Biochemist: The target is a carboxypeptidase regulatory-like domain-containing protein from Actinomycetota: MRGARRRRRPRITLERQPDGAPKTGLFTEPVRVTRLEPLATEVVEAGRHRVAFQVEVKDAEGRRCSDLAVDARITGPERAATVQGATDMFGRVRIRMTGPAGDYTLEVLEVAAKGLAFDREAGPTTAAVTVPDS

The starting binder is a nanobody, numbered sequentially along its chain: QVQLQESGGGLVEAGGSLRLSCLGSGLLSRFVEVGWFRQAPGKEREFVASIERADGKTNYADSVKGRFTISRDNAKNTVYLQMSSLKPEDTAVYYCAGLDERGRDVWGQGTQVTVSS

A model of the two together, with the target as the first chain:
């Protein structure tokens, strides 16, 4: 494997298990959210804040899972949005929303990859942060 | 694109120590996260340790916790992996890798660590 080729190498990538073991609808190793927390909030202009949450995904053996799609709902004082991102080489994705001071909540709706199950009960699926007036 | 260069690999006896260094051609402090992966012959590359830009949090694979320490020296533009209590199963090519501000993976060429029993 050449490092410069940017191949994602988590043990549970579908390149390694593209249904070679289990077929459609079967999963060989569950993944779970292992860390879900707000990141530092940034003021981007008067009364407008960039709020971010970091989601970390690991498999049942604690290995970091890259290139997994994460669907999340982020809700702020003005609106809610459903956002999809993919985990990076460290098994993390960041979900952001810009808005006013107030309460923000993130809910992980799904973590999807071919041939893998998402174990919602094995870790956090929601997080919240209150952005103070500034 | 920033390039990463590892150094400090070599042959060491079990129980010994090594320090790996990762130097960037550009500022490593701009990376979202920088870390180390390793690959033993015939095995998949696995995560070893990382340090996050935002709050300096460090992360370790369970197999190296308590034995390895990652650190960053921004003035020297270098990330270190201090390896102690080395075991033969730590033998691998060690890669420095980072996630840039645009979310792209950047990899070094690797340095060999061999732990003899």
């Amino acid at each position: 494997m050449r490092g410069a080729r940017r191949r994602r190498r988590p043990r549970i990538t579908l390149e390694r298990q593209p249904d070679g073991a289990p077929k459609t609808g079967l999963f060989t190793e569950p993944v779970r959210v292992t860390r879900l927390e707000p990141l530092a909030t940034e003021v981007v202009e008067a009364g407008r804040h960039r709020v971010a949450f970091q989601v970390e995904v690991k498999d049942a053996e604690g290995r970091r899972c890259s290139d997994l799609a994460v669907d999340a709902r982020i809700t702020g004082p003005e609106r809610a949005a459903t956002v999809q991102g993919a985990t990076d080489m460290f098994g993390r994705v960041r979900i952001r929303m810009t808005g006013p001071a107030g309460d923000y909540t993130l809910e992980v709706l799904e973590v999807a990859a071919k041939g893998l199950a998402f174990d919602r009960e094995a870790g956090p699926t929601t997080a919240a942060v209150t952005v103070p007036d500034s | 694109q920033v390039q990463l260069q590892e150094s400090g690999g070599g042959l060491v006896e079990a129980g010994g120590s090594l320090r790996l260094s990762c130097l960037g051609s550009g500022l490593l402090s701009r990376f979202v996260e920088v870390g180390w992966f390793r690959q033993a012959p015939g095995k998949e590359r696995e995560f070893v340790a990382s340090i996050e830009r935002a709050d300096g949090k460090t992360n370790y694979a369970d197999s190296v916790k308590g034995r390895f320490t990652i650190s960053r020296d921004n003035a020297k533009n270098t990330v270190y992996l201090q390896m102690s209590s080395l075991k033969p199963e730590d033998t691998a090519v060690y890669y420095c890798a980072g996630l840039d501000e645009r979310g792209r993976d950047v990899w070094g060429q690797g340095t060999q660590v061999t732990v003899s029993s």

Structural biologist: All the structures and outcomes here are computational predictions, not measurements.

Biochemist: Is it correct to say that the binder's G98E variant is predicted to outperform the starting design?

Structural biologist: No, it is on par. G98, in CDR3, only grazes the target's M89 and F90. Glutamate shifts the pose and brushes M89 without finding a charged partner. The starting design remains the parent, our best so far.

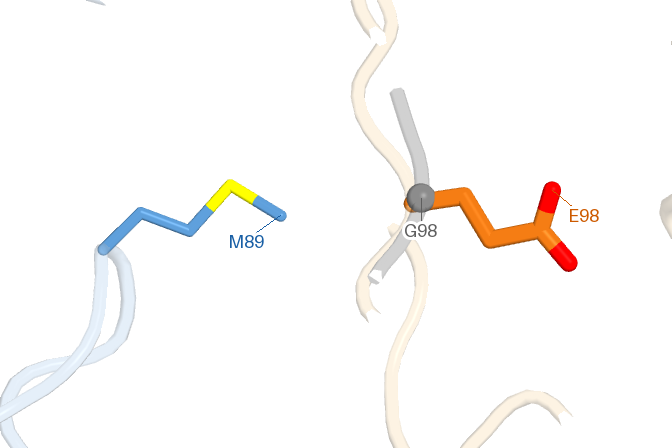
G98E near the target's M89, with the old side chain gray, the new one orange and target residues blue. Here and below, any dashes link polar atoms that lie close in one sampled model; some don't hold up in repeat predictions, and the text doesn't count them.

Biochemist: What would you expect from E52Y?

Structural biologist: Much weaker binding, likely. E52, in CDR2, forms salt bridges with R35 and R92 on the target's strands. With tyrosine, the complex cannot be modelled confidently. A bulky, neutral ring is presumably a poor replacement for a carboxylate between two arginines.

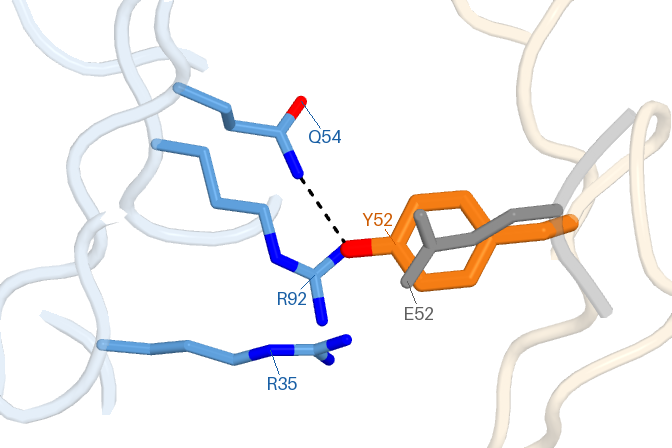
E52Y with the target's R35, Q54 and R92.

Biochemist: Does V106D show enhanced predicted affinity over the parent?

Structural biologist: No, diminished. Neither valine nor aspartate at this CDR3 position keeps a steady contact with the target. The pose moves, but the contacts don't explain the loss.

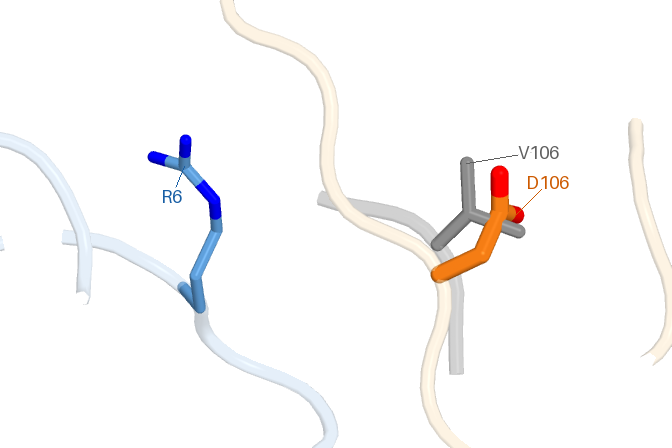
V106D with the target's R6.

Biochemist: Is E52Q predicted to outperform the parent?

Structural biologist: No, it underperforms badly, and no reliable pose emerges. Glutamine is about the size of glutamate and can hydrogen bond, but cannot form salt bridges with the target's R35 and R92. That suggests the charge itself matters.

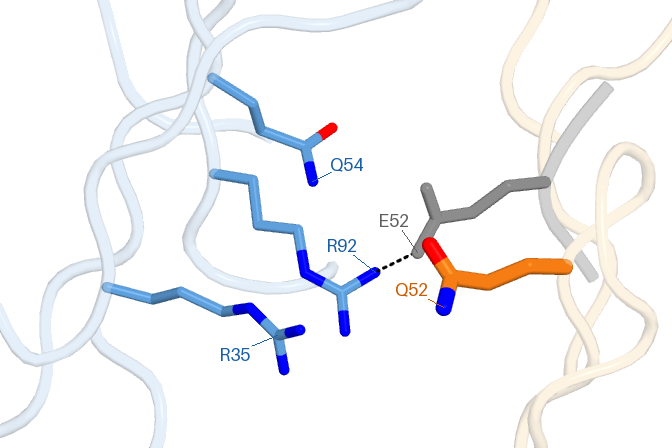
E52Q with the target's R35, Q54 and R92.

Biochemist: What would you expect if we applied V32E?

Structural biologist: Stronger binding, probably. V32, in CDR1, makes only glancing contact with the target's R94. Glutamate forms a salt bridge with it as the pose adjusts, apparently putting a nearby positive charge to use. This variant becomes the parent.

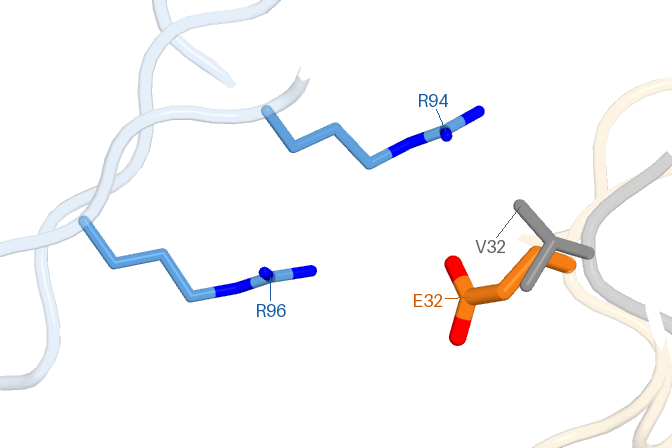
V32E with the target's R94 and R96.

Biochemist: Does A97L enhance predicted affinity?

Structural biologist: No, it diminishes it. A97, in CDR3, rests against the target's M89. Leucine reaches F90 as well, but the pose shifts, the binder's D105 loses its packing against M89, and its E52 comes close to the similarly charged target E37. The extra bulk seems to disturb more than it adds.

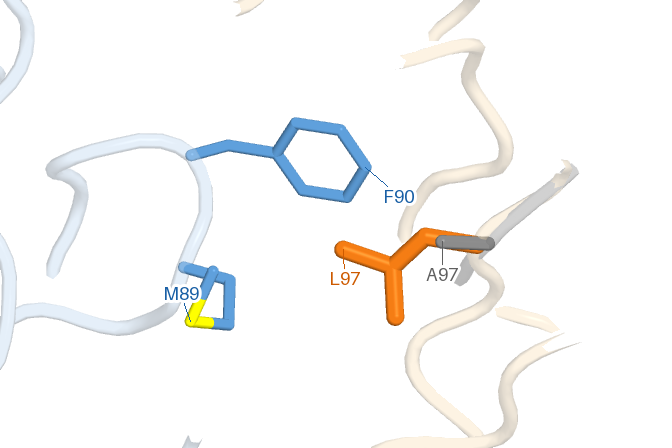
A97L with the target's M89 and F90, the old binder laid onto the new pose.

Biochemist: Would it be correct to expect E52S to beat the parent?

Structural biologist: No, it is predicted to underperform. The salt bridges to the target's R35 and R92 disappear, and the short, neutral serine holds no steady contact. In the shifted pose, the binder's N59 also loses its hydrogen bond to R92.

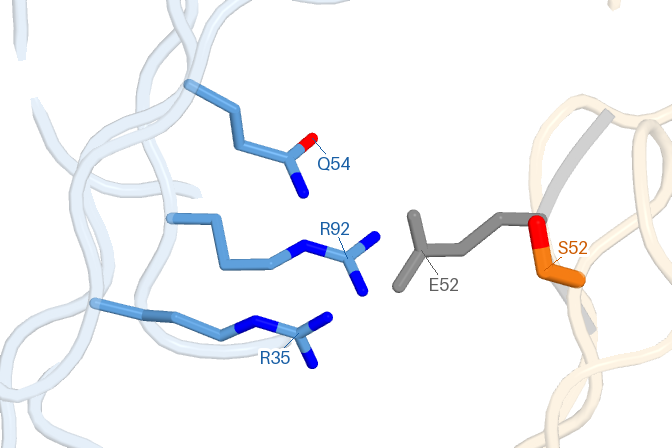
E52S with the target's R35, Q54 and R92.

Biochemist: What would you expect from E52K?

Structural biologist: Weaker binding, likely. Lysine reverses the charge facing the target's R35 and R92 and finds no lasting partner. The pose changes and N59 again loses its hydrogen bond. The binder's K57 escapes the like charge of R35, but that evidently doesn't compensate.

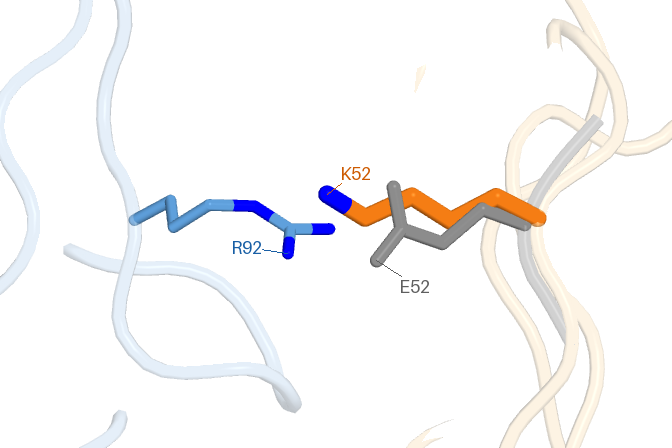
E52K with the target's R92, the old binder laid onto the new pose.

Biochemist: Does E52T show enhanced affinity in the predictions?

Structural biologist: No, greatly diminished. Threonine just brushes the target's R92, replacing neither salt bridge. The missing charge fits the loss, though the contacts don't explain why it fares worse than serine.

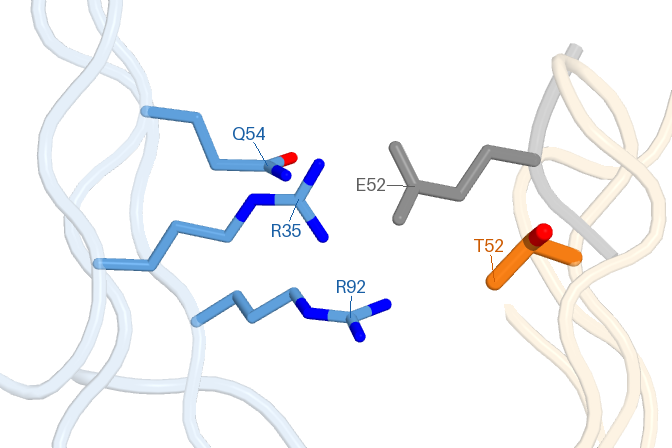
E52T with the target's R35, Q54 and R92.

Biochemist: Is G35Q predicted to outperform the parent?

Structural biologist: No, it falls far short. The binder's G35, in CDR1, lightly touches the target's F90, and glutamine leaves the model without a trustworthy pose. My inference is that glycine, having no side chain, leaves room that the ring needs.

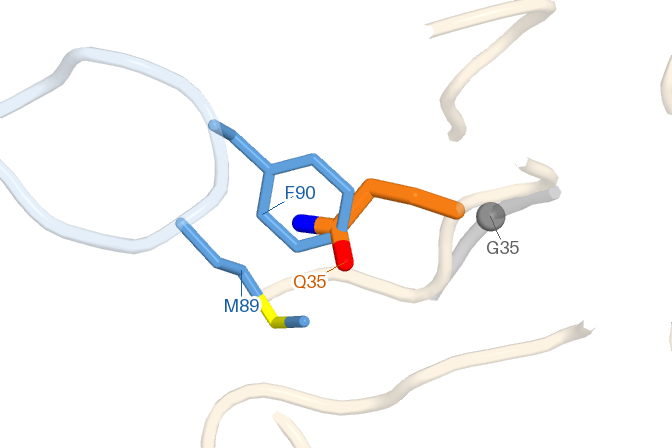
G35Q with the target's M89 and F90, the variant laid onto the earlier design's pose.

Biochemist: What would you expect with N59E?

Structural biologist: Weaker binding, probably. N59, in CDR2, hydrogen bonds to the target's R92. In a shifted pose, glutamate forms salt bridges with the target's K58, R64 and R92 and lies against R64, but also approaches the target's E56. That repulsion, or the cost of stripping water from the charges, may outweigh the new pairs.

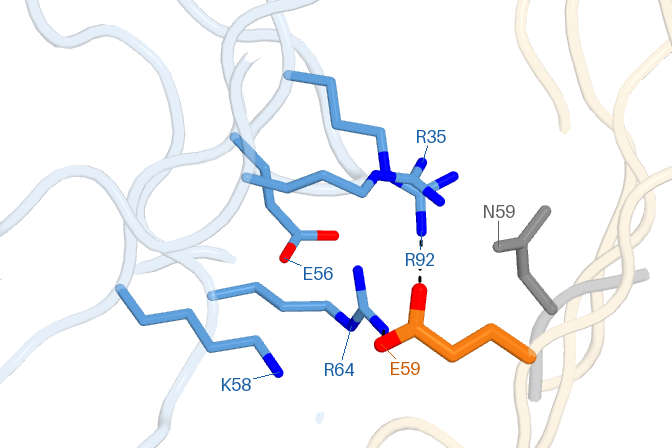
N59E with the target's R35, E56, K58, R64 and R92.

Biochemist: Does S50T enhance predicted affinity?

Structural biologist: No, it reduces it sharply. S50, in CDR2, sits against the target's F90. Threonine adds only a methyl group, yet no convincing complex is predicted. The fit around that ring appears too tight for a branched side chain here.

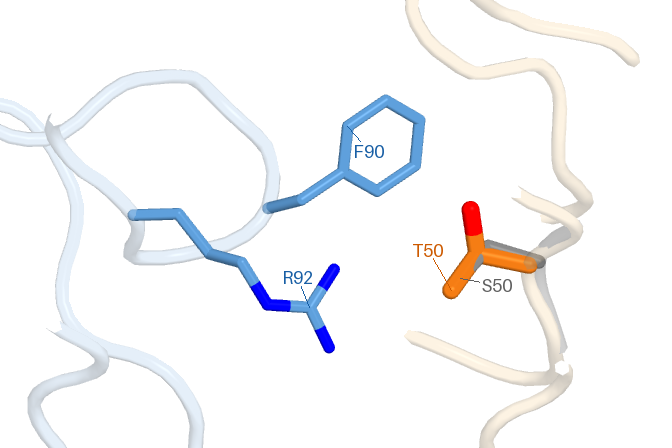
S50T with the target's F90 and R92, the variant laid onto the earlier design's pose.

Biochemist: Is it correct that E52R should outperform the parent?

Structural biologist: No, it is predicted to do far worse. Arginine gives up both salt bridges and puts a positive charge beside the target's R92. The pose shifts, and N59 loses its hydrogen bond to R92. Every replacement at 52 removes the negative charge and every one loses, so the target's arginines seem to need an acid.

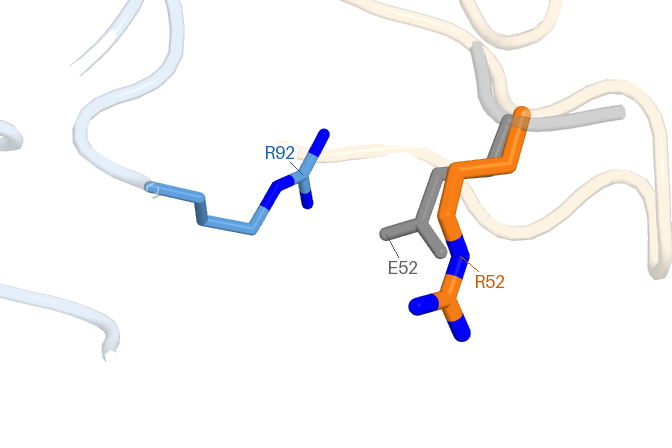
E52R with the target's R92, the old binder laid onto the new pose.

Biochemist: What would you expect from K57R?

Structural biologist: Stronger binding, probably. K57, in CDR2, forms a salt bridge with the target's E37 while lying near the like-charged R35. Arginine keeps both relationships and, as the pose adjusts, also packs against R35. Flat guanidinium groups can stack despite their charge, which may explain the gain. The new parent carries V32E and K57R.

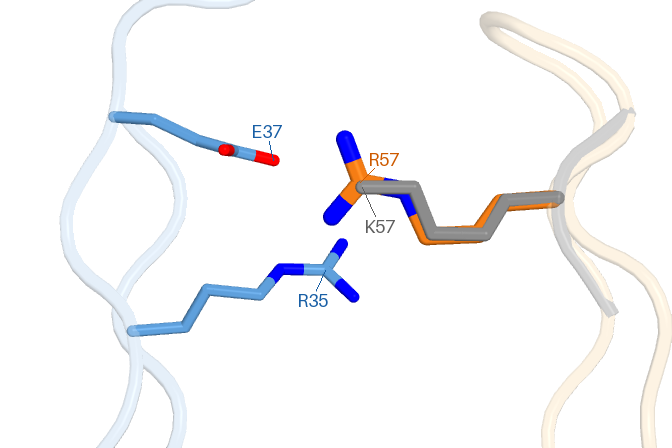
K57R with the target's R35 and E37, the old binder laid onto the new pose.

Biochemist: Does G98F show enhanced predicted affinity?

Structural biologist: No, greatly diminished. The pose moves, yet phenylalanine only skims the target's M89 and F90, as glycine does. The contacts offer no clear reason. Since glutamate is tolerated here, the trouble may be this large ring in particular.

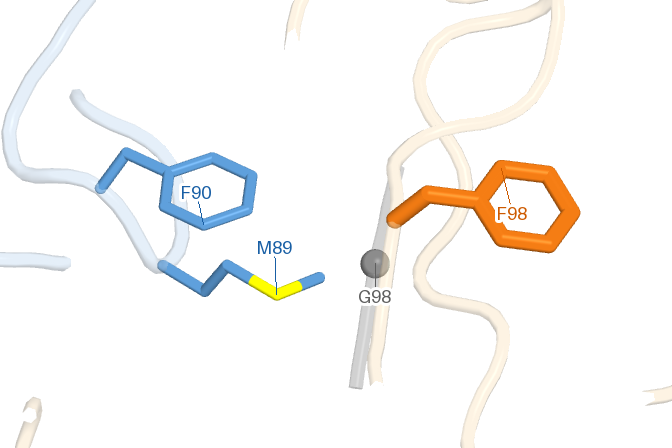
G98F with the target's M89 and F90.

Biochemist: Is L99K predicted to outperform the parent?

Structural biologist: No, it underperforms. L99, in CDR3, packs against the target's D88, M89 and F90. Lysine keeps only D88, with no salt bridge, and the binder's A97 loses M89. In the shifted pose, the binder's E32 gains packing against the target's R94 and a salt bridge with R96, while E52 nears the target's E37. The lost hydrophobic contact probably dominates.

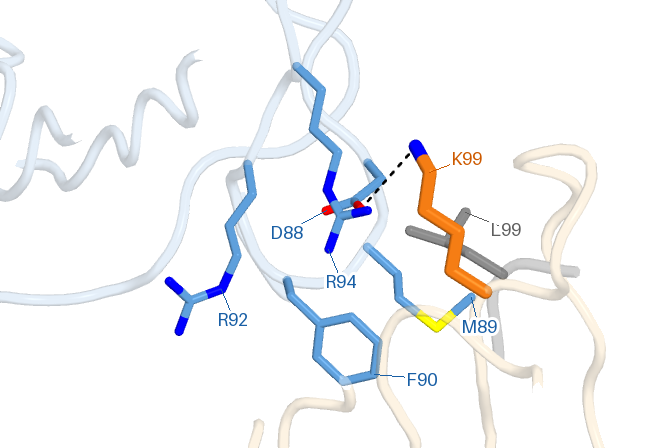
L99K with the target's D88, M89, F90, R92 and R94.

Biochemist: What would you expect with L99V?

Structural biologist: Stronger binding, likely. Valine keeps all three of leucine's partners, D88, M89 and F90. The pose shifts, and again E32 packs against R94 and pairs with R96, while E52 nears E37. Lysine brings those same changes and loses, so valine's advantage is plausibly that it allows them while preserving the hydrophobic packing. L99V joins the parent.

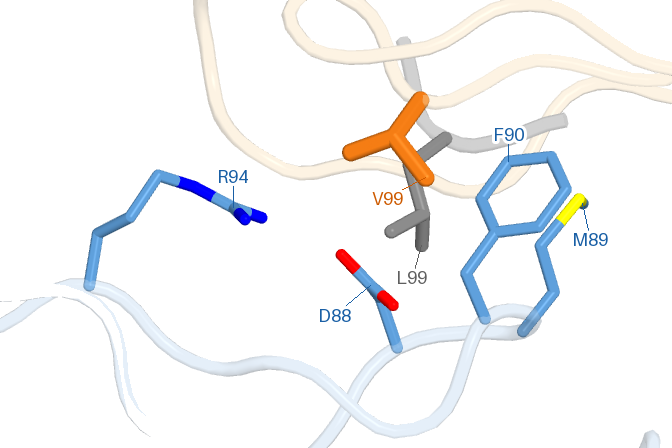
L99V with the target's D88, M89, F90 and R94.

Biochemist: Does D55N enhance predicted affinity?

Structural biologist: No, it is comparable. D55, in CDR2, has no steady target contact, and asparagine merely grazes the target's E37. The binder's D105 loses its packing against the target's D88, with little apparent effect. The parent keeps D55.

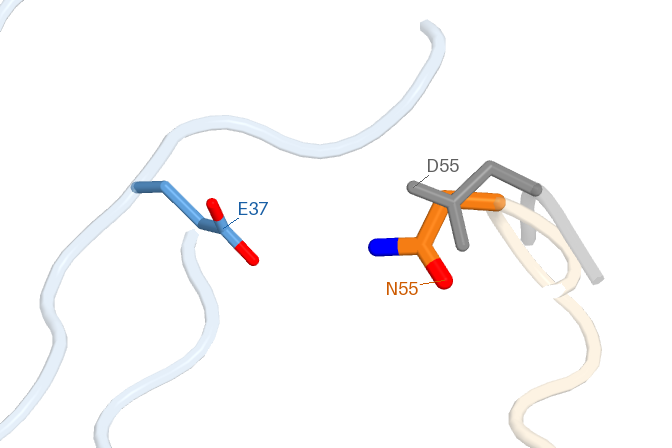
D55N with the target's E37.

Biochemist: Which design is best overall?

Structural biologist: The one carrying V32E, K57R and L99V. It is predicted to bind far better than the starting design, with a confidently modelled interface. Its sequence is: QVQLQESGGGLVEAGGSLRLSCLGSGLLSRFEEVGWFRQAPGKEREFVASIERADGRTNYADSVKGRFTISRDNAKNTVYLQMSSLKPEDTAVYYCAGVDERGRDVWGQGTQVTVSS

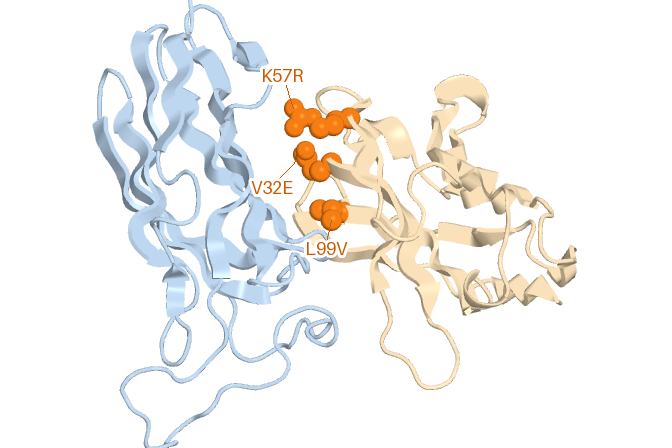
The final complex, with the target pale blue, the binder pale orange and the side chains that differ from the start as orange spheres.

Biochemist: What does this target want from a binder?

Structural biologist: The predictions favor a snug fit around the target's M89 and F90 loop. The binder's framework residues F37, F47 and W107 supply aromatic packing, joined by S50, A97, V99 and D105, which also hydrogen bonds to the M89 backbone. Positions 35, 50 and 97 do best with their small residues, and 99 with a compact hydrophobic one.

On the target's strands, the predictions favor well-placed charges. The binder's E52 pairs with R35 and R92 and hydrogen bonds to Q54, E33 pairs with R92, and E32 packs against R94 while pairing with R96. Arginine suits position 57, where it pairs with the target's E37 and lies against R35.

They argue against removing the acid at 52, crowding M89 and F90, or placing a large ring at 98 or lysine at 99. Nor do they favor acids everywhere: N59E loses despite its new salt bridges, and V106D loses without any steady target contact.